# Nanobody mutations against a cyanobacterial Fis family transcriptional regulator

The target was a Fis family transcriptional regulator from Cyanobacteriota; the sequence shown may be one domain of it.

Target sequence: MEPVSLIVTALTAGAVAAAKDTAEKGVKDTYQGLKTLIKRKFANDALAQAMVEAKPEDIKKAEGLLKDKIVEAGVDKDNEITKLAQDLLDKLQEQPGGQQIITQNISNVKYAATSGTGNASISGITEHGTSKDD

Starting nanobody, the first reference, numbered sequentially along the chain: QVQLQESGGGLVQPGGSLRLSCAASGSIESILGMGWYRQPPGKQREWVATIFKGGLILYADSVKGRFAISRDNAKNTVYLQMNDLKPEDTAVYYCNAYSKSGESWGQGTQVTVSS

Predicted complex (target, then binder):
């Protein structure tokens, strides 16, 4: 999974998982740590900070702009952030229902991401051409 | 290129209301979100509100409950209804649009809240 999609997937799946009454402390703590590091990269961008704090369904509505801000601020190039995002997803996979949460919140099913990271987890999902004719 | 034209600024007393408008033209199909920033006298430009292509609306904490952003898709126009205005709301208000090719900004419209 390419870094931008990894980060957005971790934010959305993490928000869903951390909101559960039964969420393990490790999941909650890792999610809060991830948000803290990302918000630090967005220190001068209150809109981006508000997007990171939005509900998962709202993050999906704003996903395109959030991805652009992640790239613009270099969030996707921060190894600590990407490692923490991966750690969060690994912890979710150990939690009952966690893999379903991840699958339902995968940020970028369109792509594309295979060229930089080998076969991404979304490589089995293909759109015909672009999202539409031209 | 997206072009933005703001209107609706002016002088108003504390507690009053104003409605700002921002009409978008040009490559509007690429817009991911539109919103408002403001620059108070002697301060940095600060975010106010954004409405996203998917309908999500976000507000800065300082304006929640007093300001309302809305969009008329047929006119490609975003509105900012500002109620219960306070002297600290005095600023130049800028419309902005986010697209994959970057941000576009309007010229700004002055809002002055004074007795």
């Amino acid at each position: 999974m390419e870094p931008v999609s990894l980060i957005v997937t971790a934010l959305t799946a993490g928000a869903v998982a951390a909101a559960k009454d039964t969420a393990e402390k490790g999941v909650k703590d890792t999610y809060q740590g991830l948000k803290t590091l990302i918000k630090r990269k967005f220190a001068n961008d209150a809109l981006a900070q508000a997007m990171v704090e939005a509900k998962p369904e709202d993050i999906k509505k704003a996903e395109g702009l959030l991805k652009d801000k992640i790239v613009e601020a270099g969030v996707d190039k921060d190894n600590e952030i990407t490692k923490l995002a991966q750690d969060l997803l690994d912890k979710l996979q150990e939690q009952p229902g966690g893999q379903q949460i991840i699958t339902q919140n995968i940020s970028n099913v369109k792509y594309a991401a295979t060229s930089g990271t080998g076969n991404a987890s979304i490589s089995g999902i293909t759109e015909h051409g672009t999202s539409k004719d031209d | 290129q997206v072009q933005l034209q703001e209107s609706g600024g002016g002088l108003v007393q504390p507690g009053g209301s104003l409605r700002l408008s921002c009409a978008a033209s040009g490559s509007i199909e690429s817009i991911l979100g539109m919103g408002w920033y403001r620059q108070p006298p002697g301060k940095q430009r600060e975010w106010v509100a954004t409405i996203f292509k998917g309908g999500l609306i976000l507000y800065a904490d300082s304006v929640k409950g007093r300001f309302a952003i809305s969009r008329d898709n047929a006119k490609n126009t975003v509105y900012l209804q500002m109620n219960d205005l306070k002297p600290e709301d005095t600023a130049v208000y800028y419309c902005n649009a986010y697209s994959k090719s970057g941000e576009s900004w309007g010229q700004g419209t002055q809002v002055t809240v004074s007795s």

All structures and outcomes reported here were computed by a structure prediction model, and none has been tested at the bench.

## 1. Y98V

The first round replaced Y98, in CDR3. In the reference, this tyrosine lay against target residues L47 and L65. Next to the reference, the Y98V variant was predicted to bind the target much worse, so the starting design was retained. The model found no reliable placement for V98. Valine is smaller and has no aromatic ring, which probably left the two target leucines poorly covered.

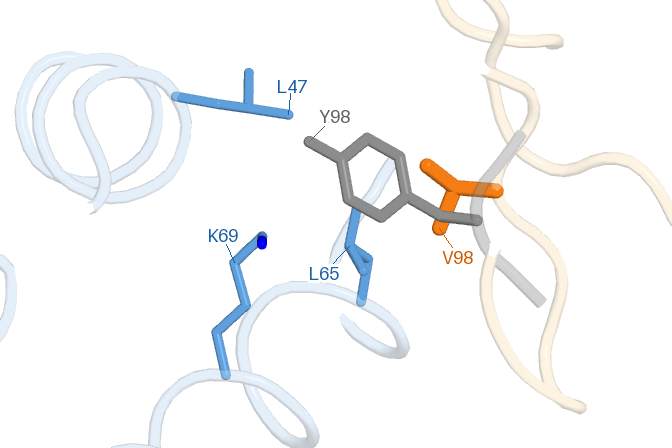
Y98V in close-up, with the old side chain gray, the new one orange and target residues L47, L65 and K69 blue. Only one of the repeated predictions is pictured each time, with dashes for its possible hydrogen bonds; some don't hold up in repeat predictions, and the text doesn't count them.

## 2. G54W

G54, in CDR2, has no side chain and came only marginally near target K61. Put simply, G54W was predicted to make this binder stick to the target more tightly, and it became the reference. W54 hydrogen-bonded to target D58 and covered K61 and A62. The binder also shifted, costing T50 its contact with target L47, and F52 its contacts with L47 and M51. The large aromatic surface gained at position 54 may have outweighed those losses.

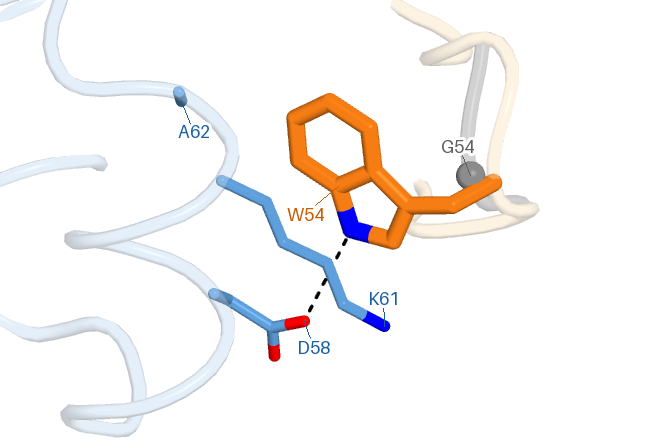
G54W in close-up, with target residues D58, K61 and A62.

## 3. I31L

I31, in CDR1, had no steady contact with the target. The predicted interface after I31L was plausibly about as stable as before, and the reference did not change. L31 made no steady contact either. The swap exchanged one aliphatic side chain for another of the same size, away from the target, which fits the neutral result.

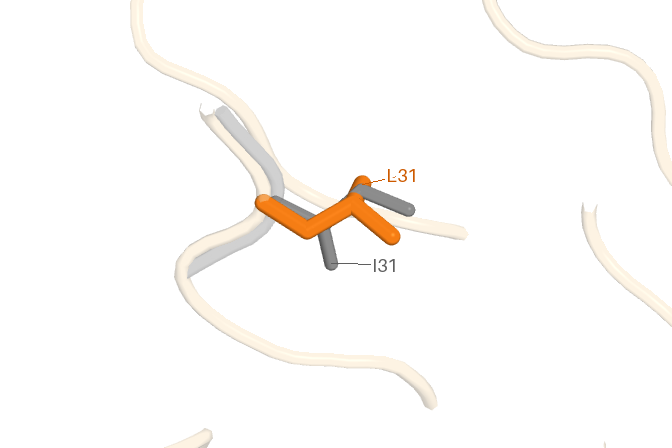
I31L in close-up, with no target residue near enough to be drawn.

## 4. L58F/Y98K

This round changed two binder residues together. L58, in CDR2, sat against target A50, and Y98, in CDR3, against target L65. Judged against the reference, L58F/Y98K was predicted to confer severely diminished binding to the target, and the G54W design was kept. F58 reached target L47, M51 and A54, while K98 lay on L47 instead of L65. T50 regained L47, but W54 lost its hydrogen bond to D58. A charged lysine probably suits the greasy patch around L65 poorly, although the round cannot separate its effect from that of F58.

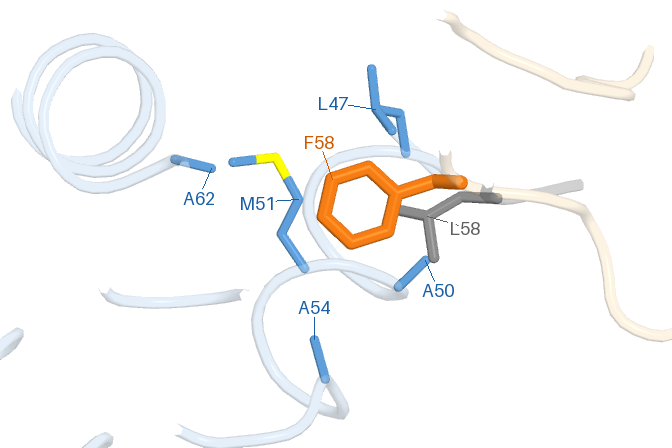
L58F in close-up, with target residues L47, A50, M51, A54 and A62.

## 5. W54D

Here W54 was replaced by aspartate. In the reference, the tryptophan hydrogen-bonded to target D58 and covered K61 and A62. W54D, when placed in the reference, was predicted to shift binding to the target unfavorably, and the tryptophan stayed. D54 made only slight contact with K61. T50 recovered L47, and F52 recovered M51 and gained A62, yet these did not compensate. The likely reason is the loss of aromatic surface, perhaps worsened by a second negative charge near D58.

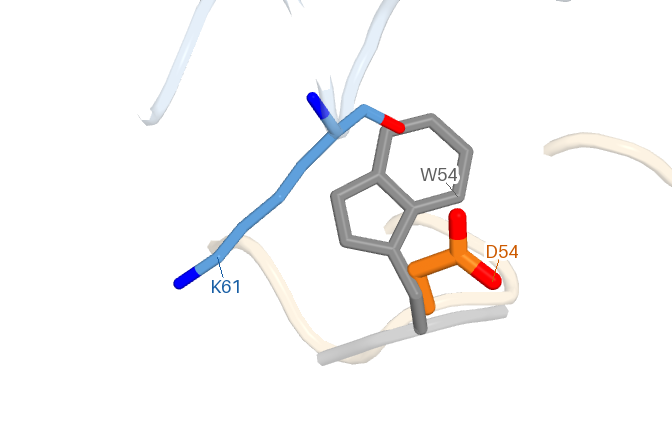
W54D in close-up, with target residue K61.

## 6. T50V/F52E

Two CDR2 residues changed at once. T50 was only marginally in contact with target L47, whereas F52 lay firmly on target L65. Next to the reference, the T50V/F52E variant was predicted to bind the target much worse, and it was not carried forward. Neither new side chain was placed with confidence. A negative charge in place of an aromatic ring beside a leucine is a plausible cause, but the share due to T50V is unknown.

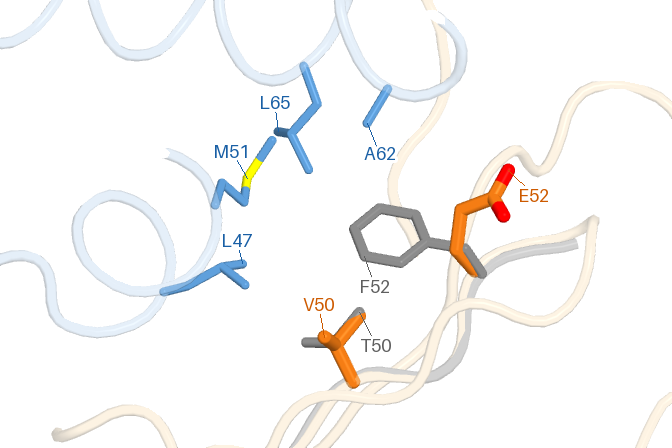
T50V/F52E in close-up, with target residues L47, M51, A62 and L65.

## 7. L56V

L56, in CDR2, rested against target D58. Put simply, L56V was predicted to make this binder stick to the target far less tightly, leaving the reference in place. No dependable position emerged for V56. Valine is shorter than leucine and may not have filled the same space, though a single contact seems a thin explanation for so large a drop.

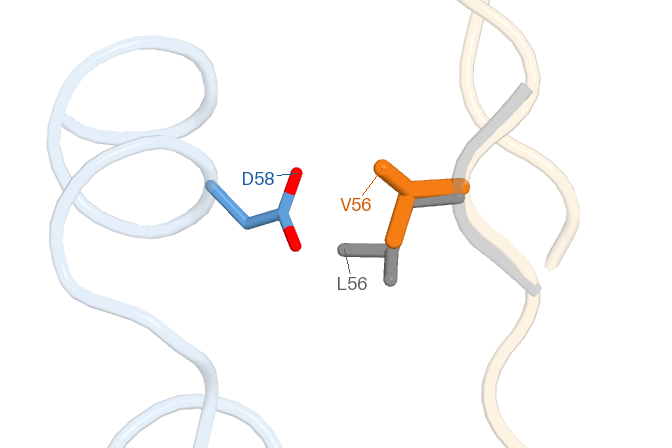
L56V in close-up, with target residue D58.

## 8. T50S

T50 was mutated alone this time, again from a reference in which it only grazed target L47. The predicted interface after T50S was plausibly less stable than before, so threonine remained. S50 made the same marginal contact with L47, in a slightly moved pose. Serine lacks threonine's methyl group, and that small loss of nonpolar surface may have contributed.

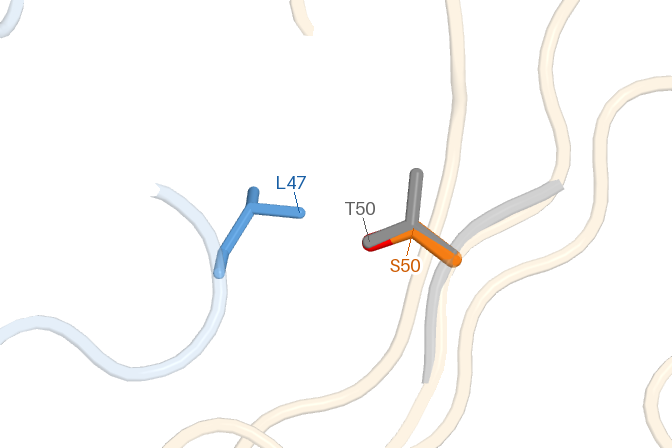
T50S in close-up, with target residue L47.

## 9. G33A

G33, in CDR1, made no steady contact with the target. Judged against the reference, G33A was predicted to confer improved binding to the target, and the G33A/G54W design became the new reference. A33 did not touch the target either. The pose shifted, however, and F52 now covered target M51 and A62. The benefit therefore appears indirect, and the contacts do not show how the added methyl group produced it.

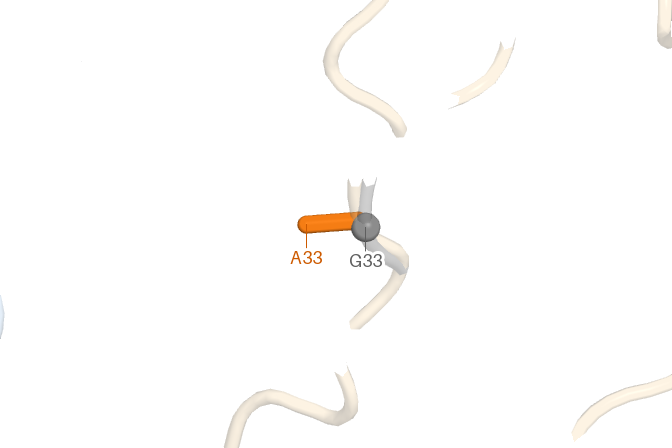
G33A in close-up, with no target residue near enough to be drawn.

## 10. S101G

S101, in CDR3, had no steady contact with the target in this reference. S101G, when placed in the reference, was predicted to leave binding to the target about where it was, and serine was kept. G101 also stayed clear of the target, despite a change in pose. Removing a small side chain that was not in contact would be expected to matter little.

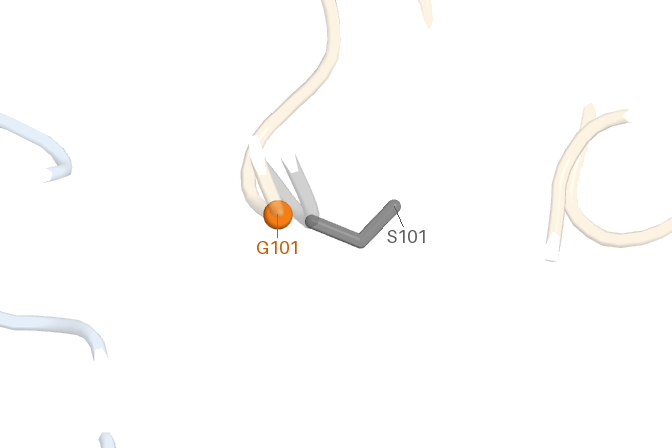
S101G in close-up, with no target residue near enough to be drawn.

## 11. T50F/K100V

This round paired a CDR2 mutation with one in CDR3. T50 remained at the edge of target L47, and K100 came only slightly near target A112. Next to the reference, the T50F/K100V variant was predicted to bind the target much worse, and it was dropped. F50 did cover L47, while V100 lost touch with the target. The extra contact at L47 clearly did not help overall; phenylalanine may be too bulky at position 50, but the pairing leaves this unproven.

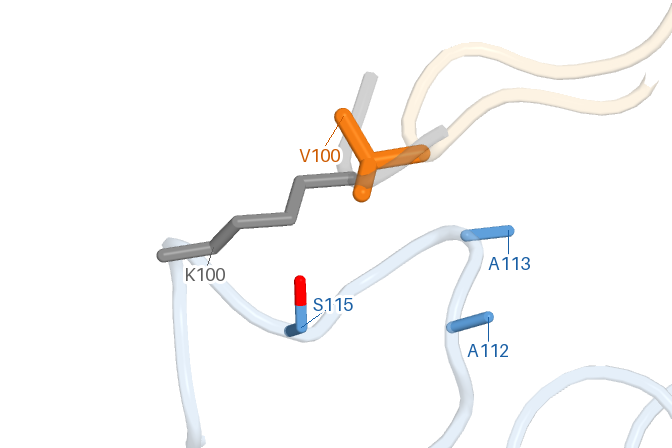
K100V in close-up, with target residues A112, A113 and S115.

## 12. L58V

L58 sat against target A50 and M51. Put simply, L58V was predicted to make this binder stick to the target far less tightly, so leucine was retained. V58 made only faint contact with L47, and L56 moved onto M51. The shorter side chain probably gave up nonpolar contact that the movement of L56 did not restore.

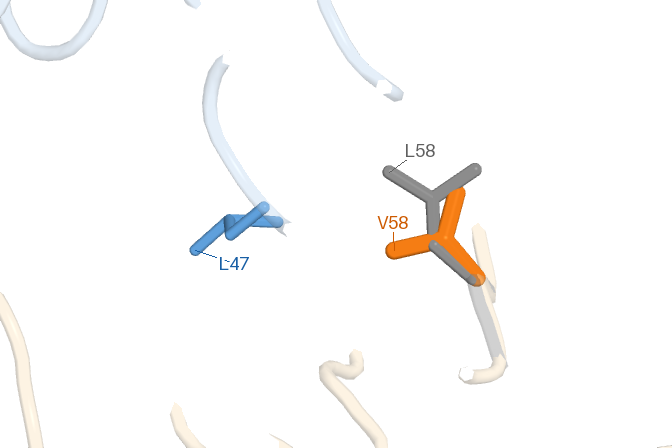
L58V in close-up, with target residue L47.

## 13. E103Y

E103, in CDR3, had no steady contact with the target. The predicted interface after E103Y was plausibly about as stable as before, and the reference stood. Y103 nevertheless covered target L65 and I125 and hydrogen-bonded to K69. Y98 gained contacts with G64 and D68, including a hydrogen bond to the G64 backbone. The contacts do not explain why these additions brought no predicted gain.

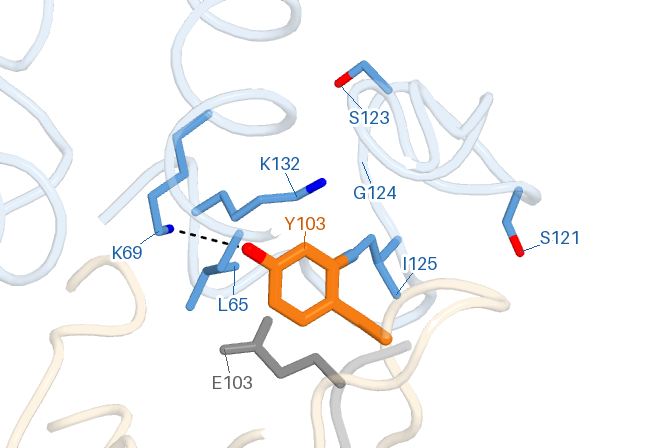
E103Y in close-up, with target residues L65, K69, S121, S123, G124, I125 and K132.

## 14. S99E/G102I

Both mutations fell in CDR3, at residues without steady target contacts. Judged against the reference, S99E/G102I was predicted to confer improved binding to the target, and the pair was carried forward. Neither E99 nor I102 touched the target. Instead, Y98 hydrogen-bonded to the backbone of target G64, and S101 hydrogen-bonded to target D68. The pair may have resettled the loop, but which mutation mattered cannot be told.

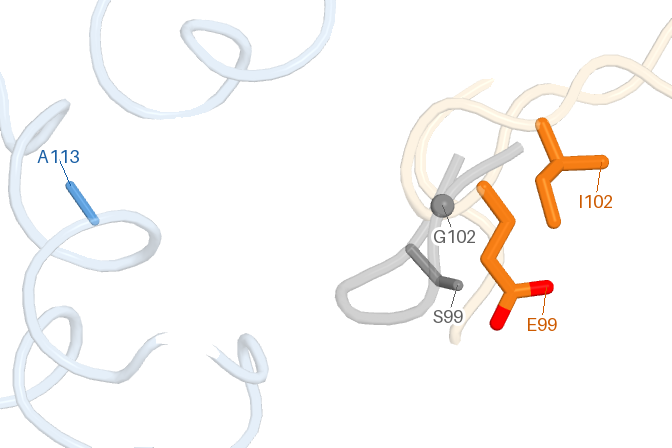
S99E/G102I in close-up, with target residue A113.

## 15. F52T

F52 covered target M51, A62 and L65. F52T, when placed in the reference, was predicted to shift binding to the target strongly and unfavorably, and phenylalanine was kept. T52 held only A62. W54 lost D58 and moved onto G64, L56 reached A62, and Y98 exchanged the G64 backbone for a hydrogen bond to E72. The small, partly polar threonine probably could not replace the aromatic surface over M51 and L65.

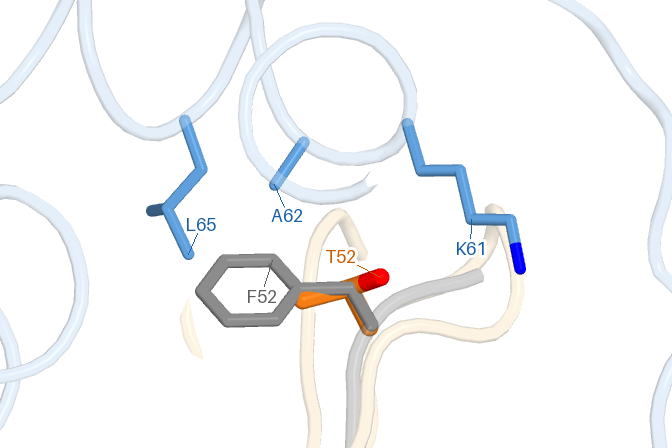
F52T in close-up, with target residues K61, A62 and L65.

## Final design

The best design overall was G33A/G54W/S99E/G102I, predicted to bind far better than the starting nanobody.

Final nanobody sequence: QVQLQESGGGLVQPGGSLRLSCAASGSIESILAMGWYRQPPGKQREWVATIFKWGLILYADSVKGRFAISRDNAKNTVYLQMNDLKPEDTAVYYCNAYEKSIESWGQGTQVTVSS

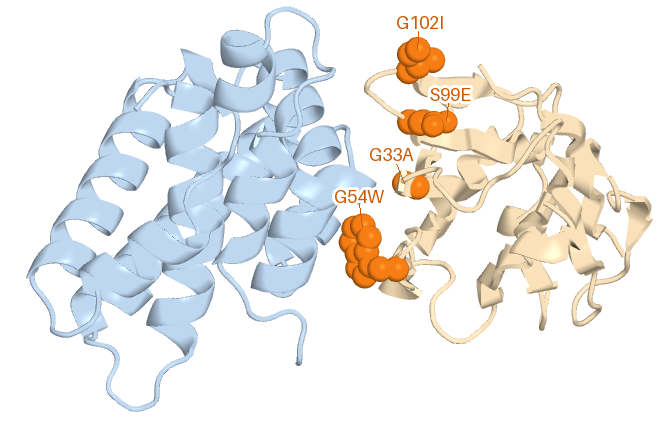
The whole final complex, with the target pale blue, the binder pale orange and the side chains that differ from the start shown as orange spheres.

## What this target wants from a binder

The predictions favor a nonpolar CDR2 surface set against the target's helices. F52 covers M51, A62 and L65, and both replacements there, glutamate (alongside T50V) and threonine, fared much worse. Leucine is favored at 56 and 58: valine was strongly disfavored at each, and phenylalanine at 58 failed only in company with Y98K. Framework W47, never varied, also covers A46, L47 and A50.

Position 54 favors tryptophan, which covers K61 and A62 and hydrogen-bonds to D58; glycine and aspartate both ranked lower. Position 50 favors threonine over serine, while valine and phenylalanine were tried only within losing pairs.

In CDR3, Y98 suits a site that is both greasy and polar, lying on L65 while hydrogen-bonding to D68 and the G64 backbone. Valine was much worse, and lysine failed alongside L58F. S101 adds a hydrogen bond to D68 in the final design, although its loss was neutral in an earlier reference.

The predictions advise against shortening the central nonpolar side chains or placing acids at 52 or 54, with the doubt that F52E was never tested alone. They also suggest that residues away from the interface can matter, as with G33A and the S99E/G102I pair, and that added contacts, as with E103Y, do not guarantee a gain.